Antibody variants against a bacterial four helix bundle protein

The target is a four helix bundle protein from bacteria: MYHSFEDLDVWKKACRLATDTYTALKECRDYGLKDQMTRAAVSVASNIAEGAERDSKAEFARFMHIAKGSAAELRTQLYIATRLGVIPAPRAQELVEETKHIAAMLQNLTAKVHVKPKT

The starting antibody Fv, with its heavy and light chains each numbered sequentially, is: VH: QVQLVQSGAEVKKPGSSVKVSCKASGGSFKRKKYSWVRQAPGQGLEYLGEVLPFFDIINYNKKFKGRVTITADKSTSTAYMELSSLRSEDTAVYYCARGLGKQKKKKKARDYWGQGTMVTVSS VL: DVVMTQSPLSLPVTLGQPASISCRSSQSLLLLPGLIFFNWFQQRPGQSPRRLIYKASNRNSGVPDRFSGSGSGTDFTLKISRVEAEDVGVYYCMQTLESPKTFGQGTKLEIK

Predicted complex (target, then binder):
């Protein structure tokens, strides 16, 4: 076993994104959208944690790419939430920027792992 | 049993560089995090940075931006910290530490520290 | 950077009496319930530091139960229920939530 995934800065940021998403949706009564958005937000952190618990660099990279997909899903849902007026536009934009920052960190981690793609 | 053995004391001139080694024995090297902390004489502790060799991740304290280089050599189980453009205020004891990695049940949190390396910067 | 402020900086204590050290962070160190990025370290004279407490309240391996940590958010306390001669040294708090990781100034514990 190597060090805990709790030491990864991207995981900490993903946890904060998840709790910020819950907070931003606190007054939301569209339970379907709220459920989808909070699931996507939690999935970012969960996939980072699962990848970090794997014993191969290839699996680590695979889960980072899955987490990046969840960040893109949440980003899409944040745009929808803004359009629907569920989240104030300034706050939604802050969360959108957080999803982009996390995606960039995940991309950088996969490049540093030196993993070749499967064919 | 894990041990961290650091390189010996060094005396350096201002403007030069120093590279401190930290050799780990016992257990897996690449799967652990190695941190660098310094302590000026009579002063408190200051974090410099860390390396996570398995992930090839290196984090630096930005106070030392451009002056600190942290590396790991998996083949020799050795972590390194290099500080360049040395100043008199860089005179300190430099410690390496290994943080606890995630492990199976029955593990308690534990960290391991090297003995320290005195670096003296004087004219 | 997250600023960690310890109080007191000097702590003379009578052998066998309790001791208490406070540390305040400039921002919350709580990420999730039960997940607090706050640590206490001890450095005995002439020795390397060692971790006493992690996650604010959990004793590290080999740390006597007379040491206890408490606190959440921004305010943290290390207590020693009955000070022993071996407890002489400097105590540091440390946050590990935000980069760079930062220490408090240290509290020097002495037997008077």
């Amino acid at each position: 076993m190597y060090h805990s995934f709790e030491d990864l800065d991207v995981w900490k940021k993903a946890c904060r994104l998840a709790t910020d998403t819950y907070t931003a949706l606190k007054e939301c009564r569209d339970y379907g959208l709220k459920d989808q958005m909070t699931r996507a937000a939690v999935s970012v952190a969960s996939n980072i944690a699962e990848g970090a618990e794997r014993d191969s660099k290839a699996e680590f990279a695979r889960f980072m790419h899955i987490a990046k997909g969840s960040a893109a899903e949440l980003r899409t849902q944040l745009y929808i939430a803004t359009r629907l007026g569920v989240i104030p536009a300034p706050r939604a934009q802050e969360l959108v920027e957080e999803t982009k920052h996390i995606a960039a960190m995940l991309q950088n981690l996969t490049a540093k792992v030196h993993v070749k793609p499967k064919t | 049993q894990v041990q961290l053995v650091q390189s010996g004391a060094e005396v350096k001139k201002p403007g030069s560089s120093v590279k401190v080694s930290c050799k780990a024995s016992g257990g897996s090297f690449k799967r652990k995090k190695y941190s660098w902390v310094r302590q000026a004489p009579g002063q408190g502790l200051e974090y410099l940075g860390e390396v996570l060799p398995f992930f090839d991740i290196i984090n630096y304290n930005k106070k030392f931006k451009g002056r600190v280089t942290i590396t790991a050599d998996k083949s020799t189980s050795t972590a390194y910290m290099e500080l360049s453009s040395l100043r008199s205020e860089d005179t300190a004891v430099y410690y390496c530490a290994r943080g606890l990695g995630k492990q199976k049940k029955k593990k308690k949190a534990r960290d391991y520290w090297g003995q320290g390396t005195m670096v003296t910067v004087s004219s | 950077d997250v600023v960690m402020t310890q109080s007191p900086l000097s702590l003379p204590v009578t052998l066998g009496q309790p001791a208490s050290i406070s540390c305040r962070s400039s921002q919350s160190l709580l990420l999730l319930p039960g997940l607090i990025f706050f640590n206490w370290f001890q450095q005995r004279p002439g020795q390397s530091p060692r971790r006493l407490i992690y996650k604010a309240s959990n004793r590290n391996s080999g740390v006597p139960d007379r040491f206890s940590g408490s606190g959440s958010g921004t305010d943290f306390t290390l207590k020693i229920s009955r000070v022993e001669a071996e407890d002489v040294g400097v105590y540091y708090c440390m946050q590990t939530l935000e980069s760079p990781k930062t220490f408090g100034q240290g509290t020097k514990l002495e037997i008077k």

All the structures and binding outcomes that follow come from computation, and none has been measured.

We begin with heavy F55I, which is predicted to leave the stability of the complex about the same. In the starting antibody, our parent sequence for now, this CDR-H2 phenylalanine rests against target L8, A52 and F60. Isoleucine keeps target F60 and reaches V113 as the pose shifts. Heavy D56 loses its salt bridge to target K57, while heavy K105 gains one to target E6, so gains and losses may cancel. The parent sequence stays.

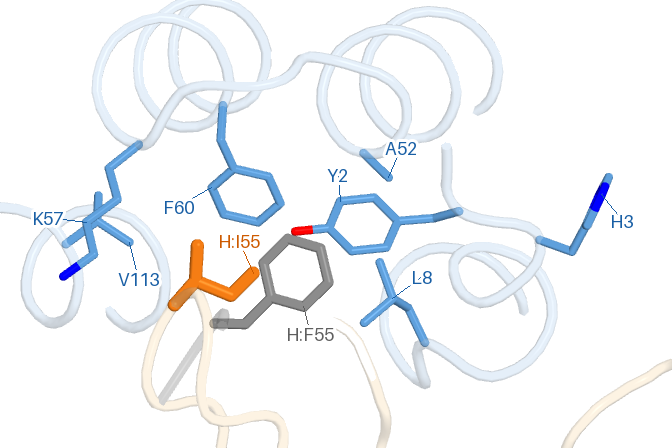
Heavy F55I is shown near target L8, A52, F60 and V113, with the old side chain gray, the new one orange and the target residues blue. Throughout, dashed lines are the polar contacts of just the one model drawn; the text counts only contacts that most of the models share.

The next candidate, heavy F55V + light L31W, is predicted to destabilize the complex severely. Both positions make nonpolar contacts in the parent sequence, with light L31, in CDR-L1, lying along target K12, C15 and R16. Valine may be too small for one site, or tryptophan too large for the other. The candidate has no reliable bound structure, so we cannot tell, and we keep neither substitution.

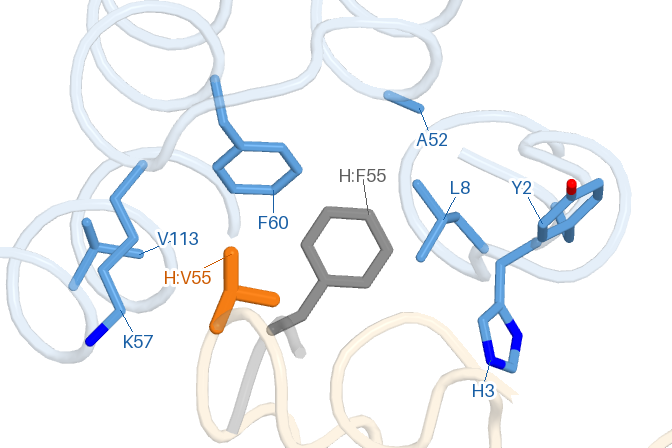
Heavy F55V is shown with target L8, A52, F60 and V113.

With light L31F alone, the prediction is a destabilized complex. The phenylalanine touches the same three target residues as leucine and adds target W11. However, neighboring light L32 loses target C15, and heavy F55 loses target A52. A rigid ring may fit this helix surface less comfortably than leucine, even though it touches more of it. Leucine stays.

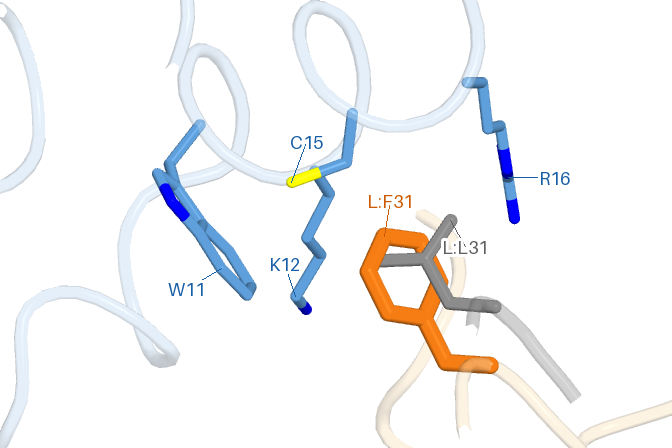
Light L31F is shown with target W11, K12, C15 and R16.

Light L31D + light K55R is predicted to destabilize the complex greatly. You might expect aspartate to suit target K12 and R16, but those side chains also have long nonpolar stems, which leucine may cover better. Light K55, in CDR-L2, only grazes target E6 in the parent sequence. No dependable pose emerges for the pair, their effects cannot be separated, and both are set aside.

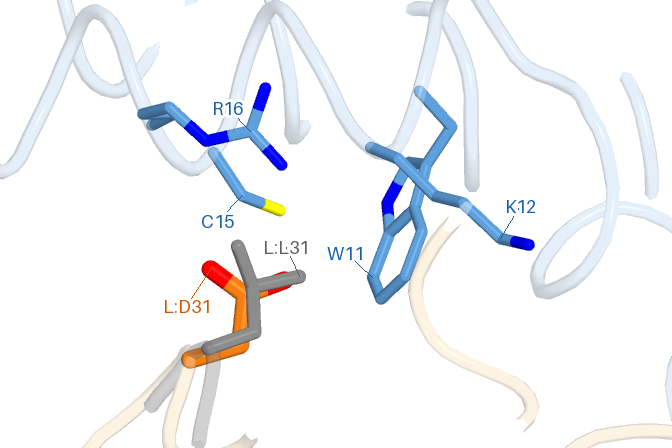
Light L31D appears beside target W11, K12, C15 and R16.

Now take heavy L52K + light F37Q, a candidate predicted to destabilize the complex. Heavy L52, in CDR-H2, hardly reaches target L8, whereas lysine lies against both target D7 and L8. In CDR-L1, glutamine keeps the contact that light F37 makes with target K12 and adds a hydrogen bond to it. These gains do not explain the result. A charge beside target L8 or the loss of the aromatic ring could be costly, and the parent sequence is retained.

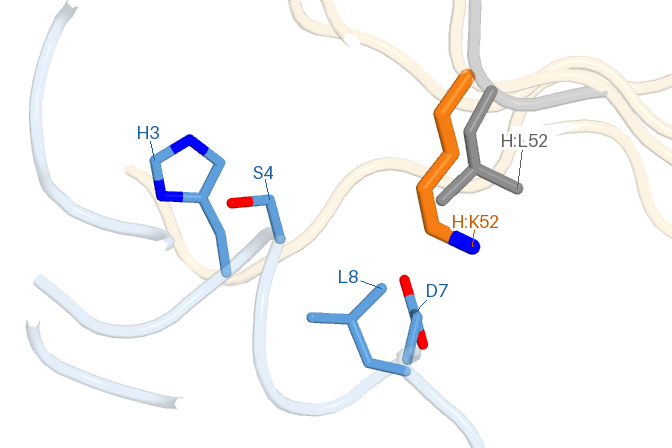
Heavy L52K is shown with target H3, S4, D7 and L8.

Heavy D56T is predicted neither to stabilize nor to destabilize the complex appreciably. The CDR-H2 aspartate forms a salt bridge with target K57, and threonine gives that up for a faint contact with target K112. The bridge seems to contribute little, as is common when water competes for a charged pair. We continue with aspartate.

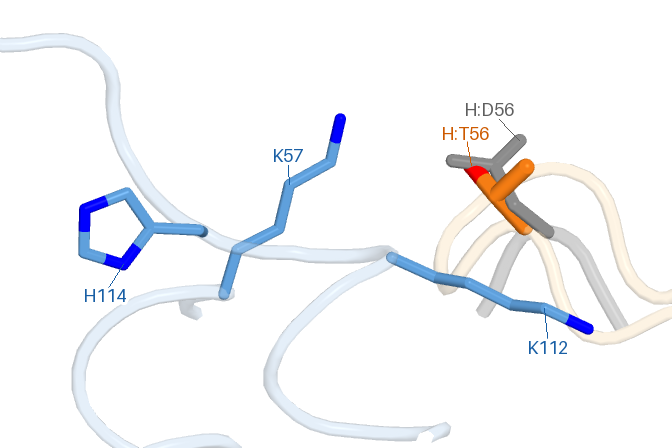
Heavy D56T is shown with target K57, K112 and H114.

For heavy F54E + light L31W, we see a large predicted destabilization. Heavy F54, in CDR-H2, normally lies against target D55 and S56, so glutamate would bring a negative charge close to an aspartate. Tryptophan again replaces the leucine on target K12, C15 and R16. Neither candidate carrying light L31W can be placed on the target with confidence, which casts suspicion on it, although neither tests it alone. The pair is dropped.

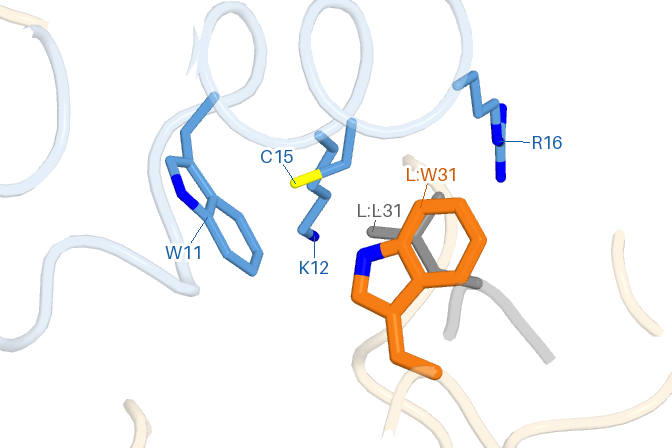
Light L31W is drawn with target W11, K12, C15 and R16.

Heavy K32H + heavy K102A is predicted to stabilize the complex. In CDR-H1, heavy K32 has no lasting contact, while histidine settles against target Y2. In CDR-H3, heavy K102 brushes target Y2, and alanine brushes target D7 instead. Light L97 also gains a backbone hydrogen bond to target K12. The benefit could come from the new ring contact, from reducing the charge of two lysine-rich loops, or from both. This candidate becomes the parent sequence.

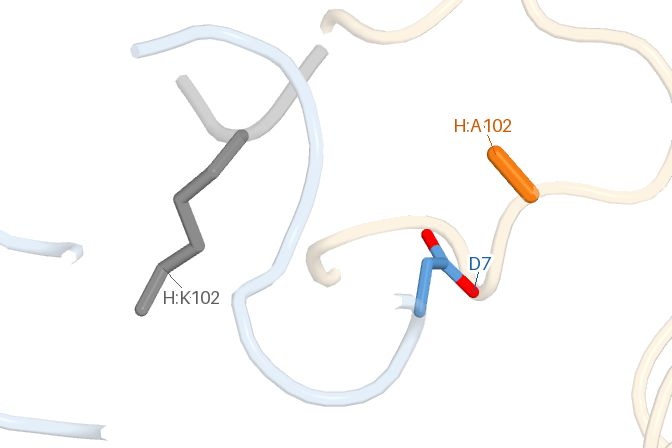
Heavy K102A is shown near target D7, with the old binder laid onto the new pose.

On that background, heavy K33V + heavy A109I leaves predicted stability essentially unchanged. Heavy K33, which pairs with target D7 in the starting antibody, has no steady partner in the current parent sequence. Valine there touches target H3, while heavy position 109, in CDR-H3, makes no consistent contact with either side chain. Around target D7, a new salt bridge from light K101 may be offset by the approach of negatively charged heavy E50. Neither substitution is kept.

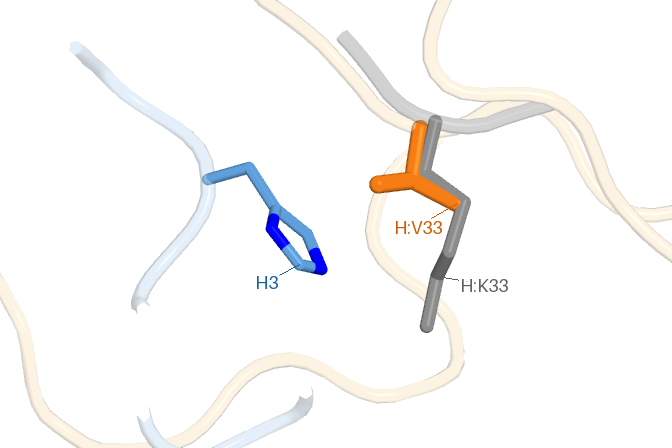
Heavy K33V is shown with target H3.

Heavy K33H + light S99N is also predicted to make little difference to the complex. Histidine, unlike the lysine it replaces, sits against target H3 and D7 and hydrogen bonds to the latter. Light position 99, in CDR-L3, only skims target D9 before and after. Perhaps the new hydrogen bond merely repays the cost of displacing water. The parent sequence carries on.

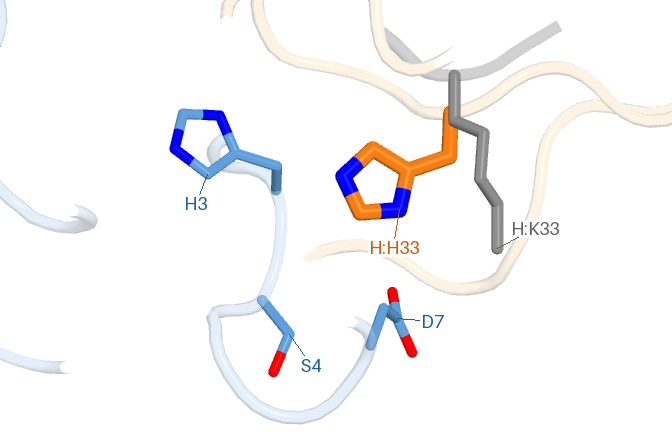
Heavy K33H is shown with target H3, S4 and D7.

Heavy K33L, on its own, is predicted to stabilize the complex. Leucine replaces the unengaged lysine and rests against target H3, while heavy F55 loses its contact with target A52. Valine and histidine also reach target H3 in their paired candidates without an overall gain, so that contact alone does not explain the outcome. Leucine may simply have a more suitable shape. It joins the parent sequence.

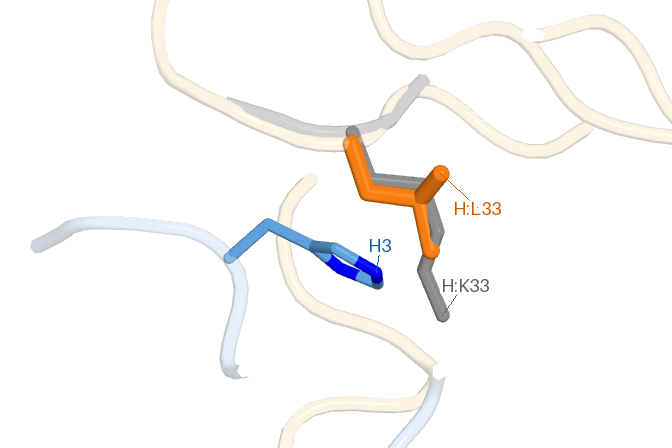
Heavy K33L appears beside target H3.

Next comes heavy A102Q + light F37Y, which is predicted to stabilize the complex further. Heavy A102 by now has a backbone hydrogen bond to target D7. Glutamine keeps it, lies against target E6 and D7, and adds a backbone-to-backbone hydrogen bond with target S4. Nearby, heavy K104 gains a similar bond with target Y2.

On the light chain, tyrosine preserves the ring contact with target K12 and adds a hydrogen bond to the backbone of target E6. Both substitutions plausibly help secure the target's N-terminal stretch, though we cannot divide the credit. Both enter the parent sequence.

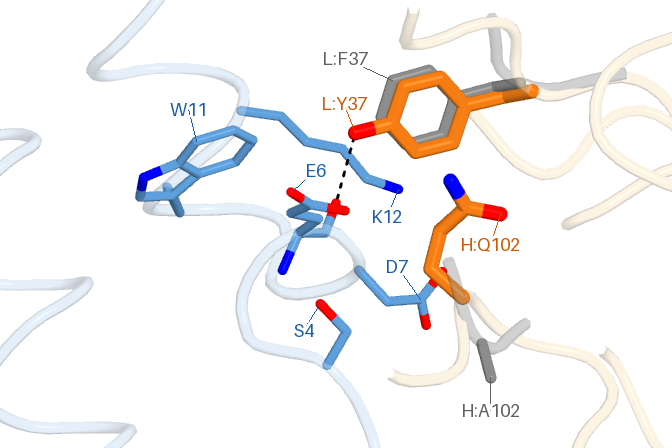
Heavy A102Q + light F37Y is shown with target S4, E6, D7, W11 and K12.

Predicted stability holds about level with heavy L33K + heavy G101S. Lysine keeps leucine's contact with target H3 and forms a salt bridge with target D7. In CDR-H3, serine trades glycine's glancing contacts with target H3 and D7 for equally faint ones with Y2 and D7. Meanwhile, backbone hydrogen bonds from heavy R31 to target H3 and from heavy Q102 to target S4 disappear, possibly offsetting the bridge. Leucine's advantage may therefore depend on its neighbors. We leave the parent sequence as it is.

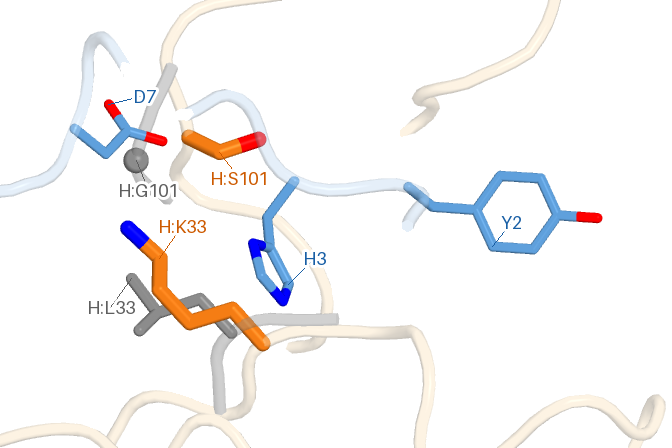
Heavy L33K + heavy G101S is shown with target Y2, H3 and D7.

Heavy L33I + light L97D is predicted to destabilize the complex. Isoleucine still touches target H3, and the CDR-L3 aspartate keeps the backbone hydrogen bond to target K12 while adding a salt bridge to target R16. Among other shifts, heavy Q102 loses target E6 and light L32 loses target C15. The contacts offer no clear cause, though isoleucine's different branching or the cost of stripping water from aspartate could contribute. The pair is not adopted.

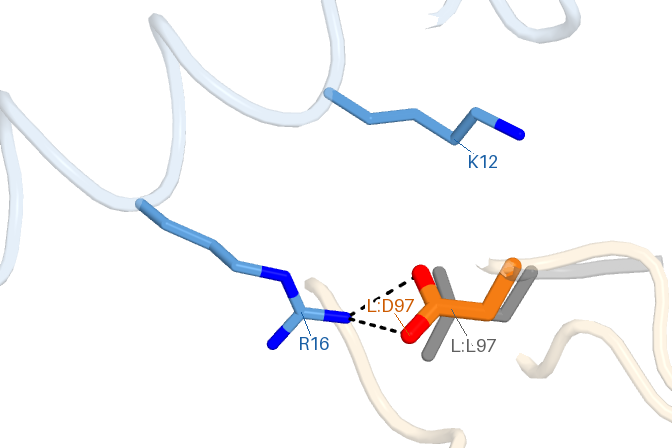
Light L97D is shown with target K12 and R16.

The highest-ranked design in the series therefore differs from the start by heavy K32H + heavy K33L + heavy K102Q + light F37Y, which together are predicted to stabilize the complex greatly. Its sequence is: VH: QVQLVQSGAEVKKPGSSVKVSCKASGGSFKRHLYSWVRQAPGQGLEYLGEVLPFFDIINYNKKFKGRVTITADKSTSTAYMELSSLRSEDTAVYYCARGLGQQKKKKKARDYWGQGTMVTVSS VL: DVVMTQSPLSLPVTLGQPASISCRSSQSLLLLPGLIYFNWFQQRPGQSPRRLIYKASNRNSGVPDRFSGSGSGTDFTLKISRVEAEDVGVYYCMQTLESPKTFGQGTKLEIK

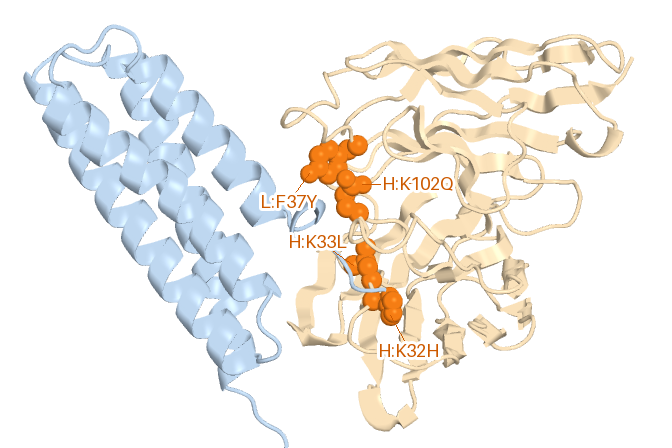
The whole final complex is shown with the target pale blue, the binder pale orange and the side chains that differ from the start as orange spheres.

So what does this target want from a binder? Along its N-terminal stretch, from Y2 to D7, the predictions favor close packing supported by backbone hydrogen bonds, which come from heavy R31, Q102 and K104. Leucine at heavy 33, against target H3, is the one substitution that helps in isolation. Histidine at heavy 32 and glutamine at heavy 102 are each favored as part of a pair.

On the target helix bearing W11, K12 and C15, the predictions favor leucine at light 31, alongside light L32 and L35, and an aromatic ring at light 37, where tyrosine also reaches the target backbone. The backbones of light T96 and L97 hold target K12. Elsewhere, the modelled interface uses large nonpolar side chains: heavy F54 on the target loop at D55 and S56, heavy F55 on target A52 and F60, and heavy I57 on target L109. Isoleucine is tolerated at heavy 55.

The predictions argue against an aromatic ring at light 31. Less certainly, because the evidence comes from pairs, they also disfavor charges at light 31, light 97, heavy 52 and heavy 54, and glutamine at light 37. Salt bridges are a poor guide here, since losing the one at heavy 56 costs little and candidates that gain one need not improve. What the predictions favor is keeping the nonpolar contacts well fitted while adding hydrogen bonds to the target's backbone.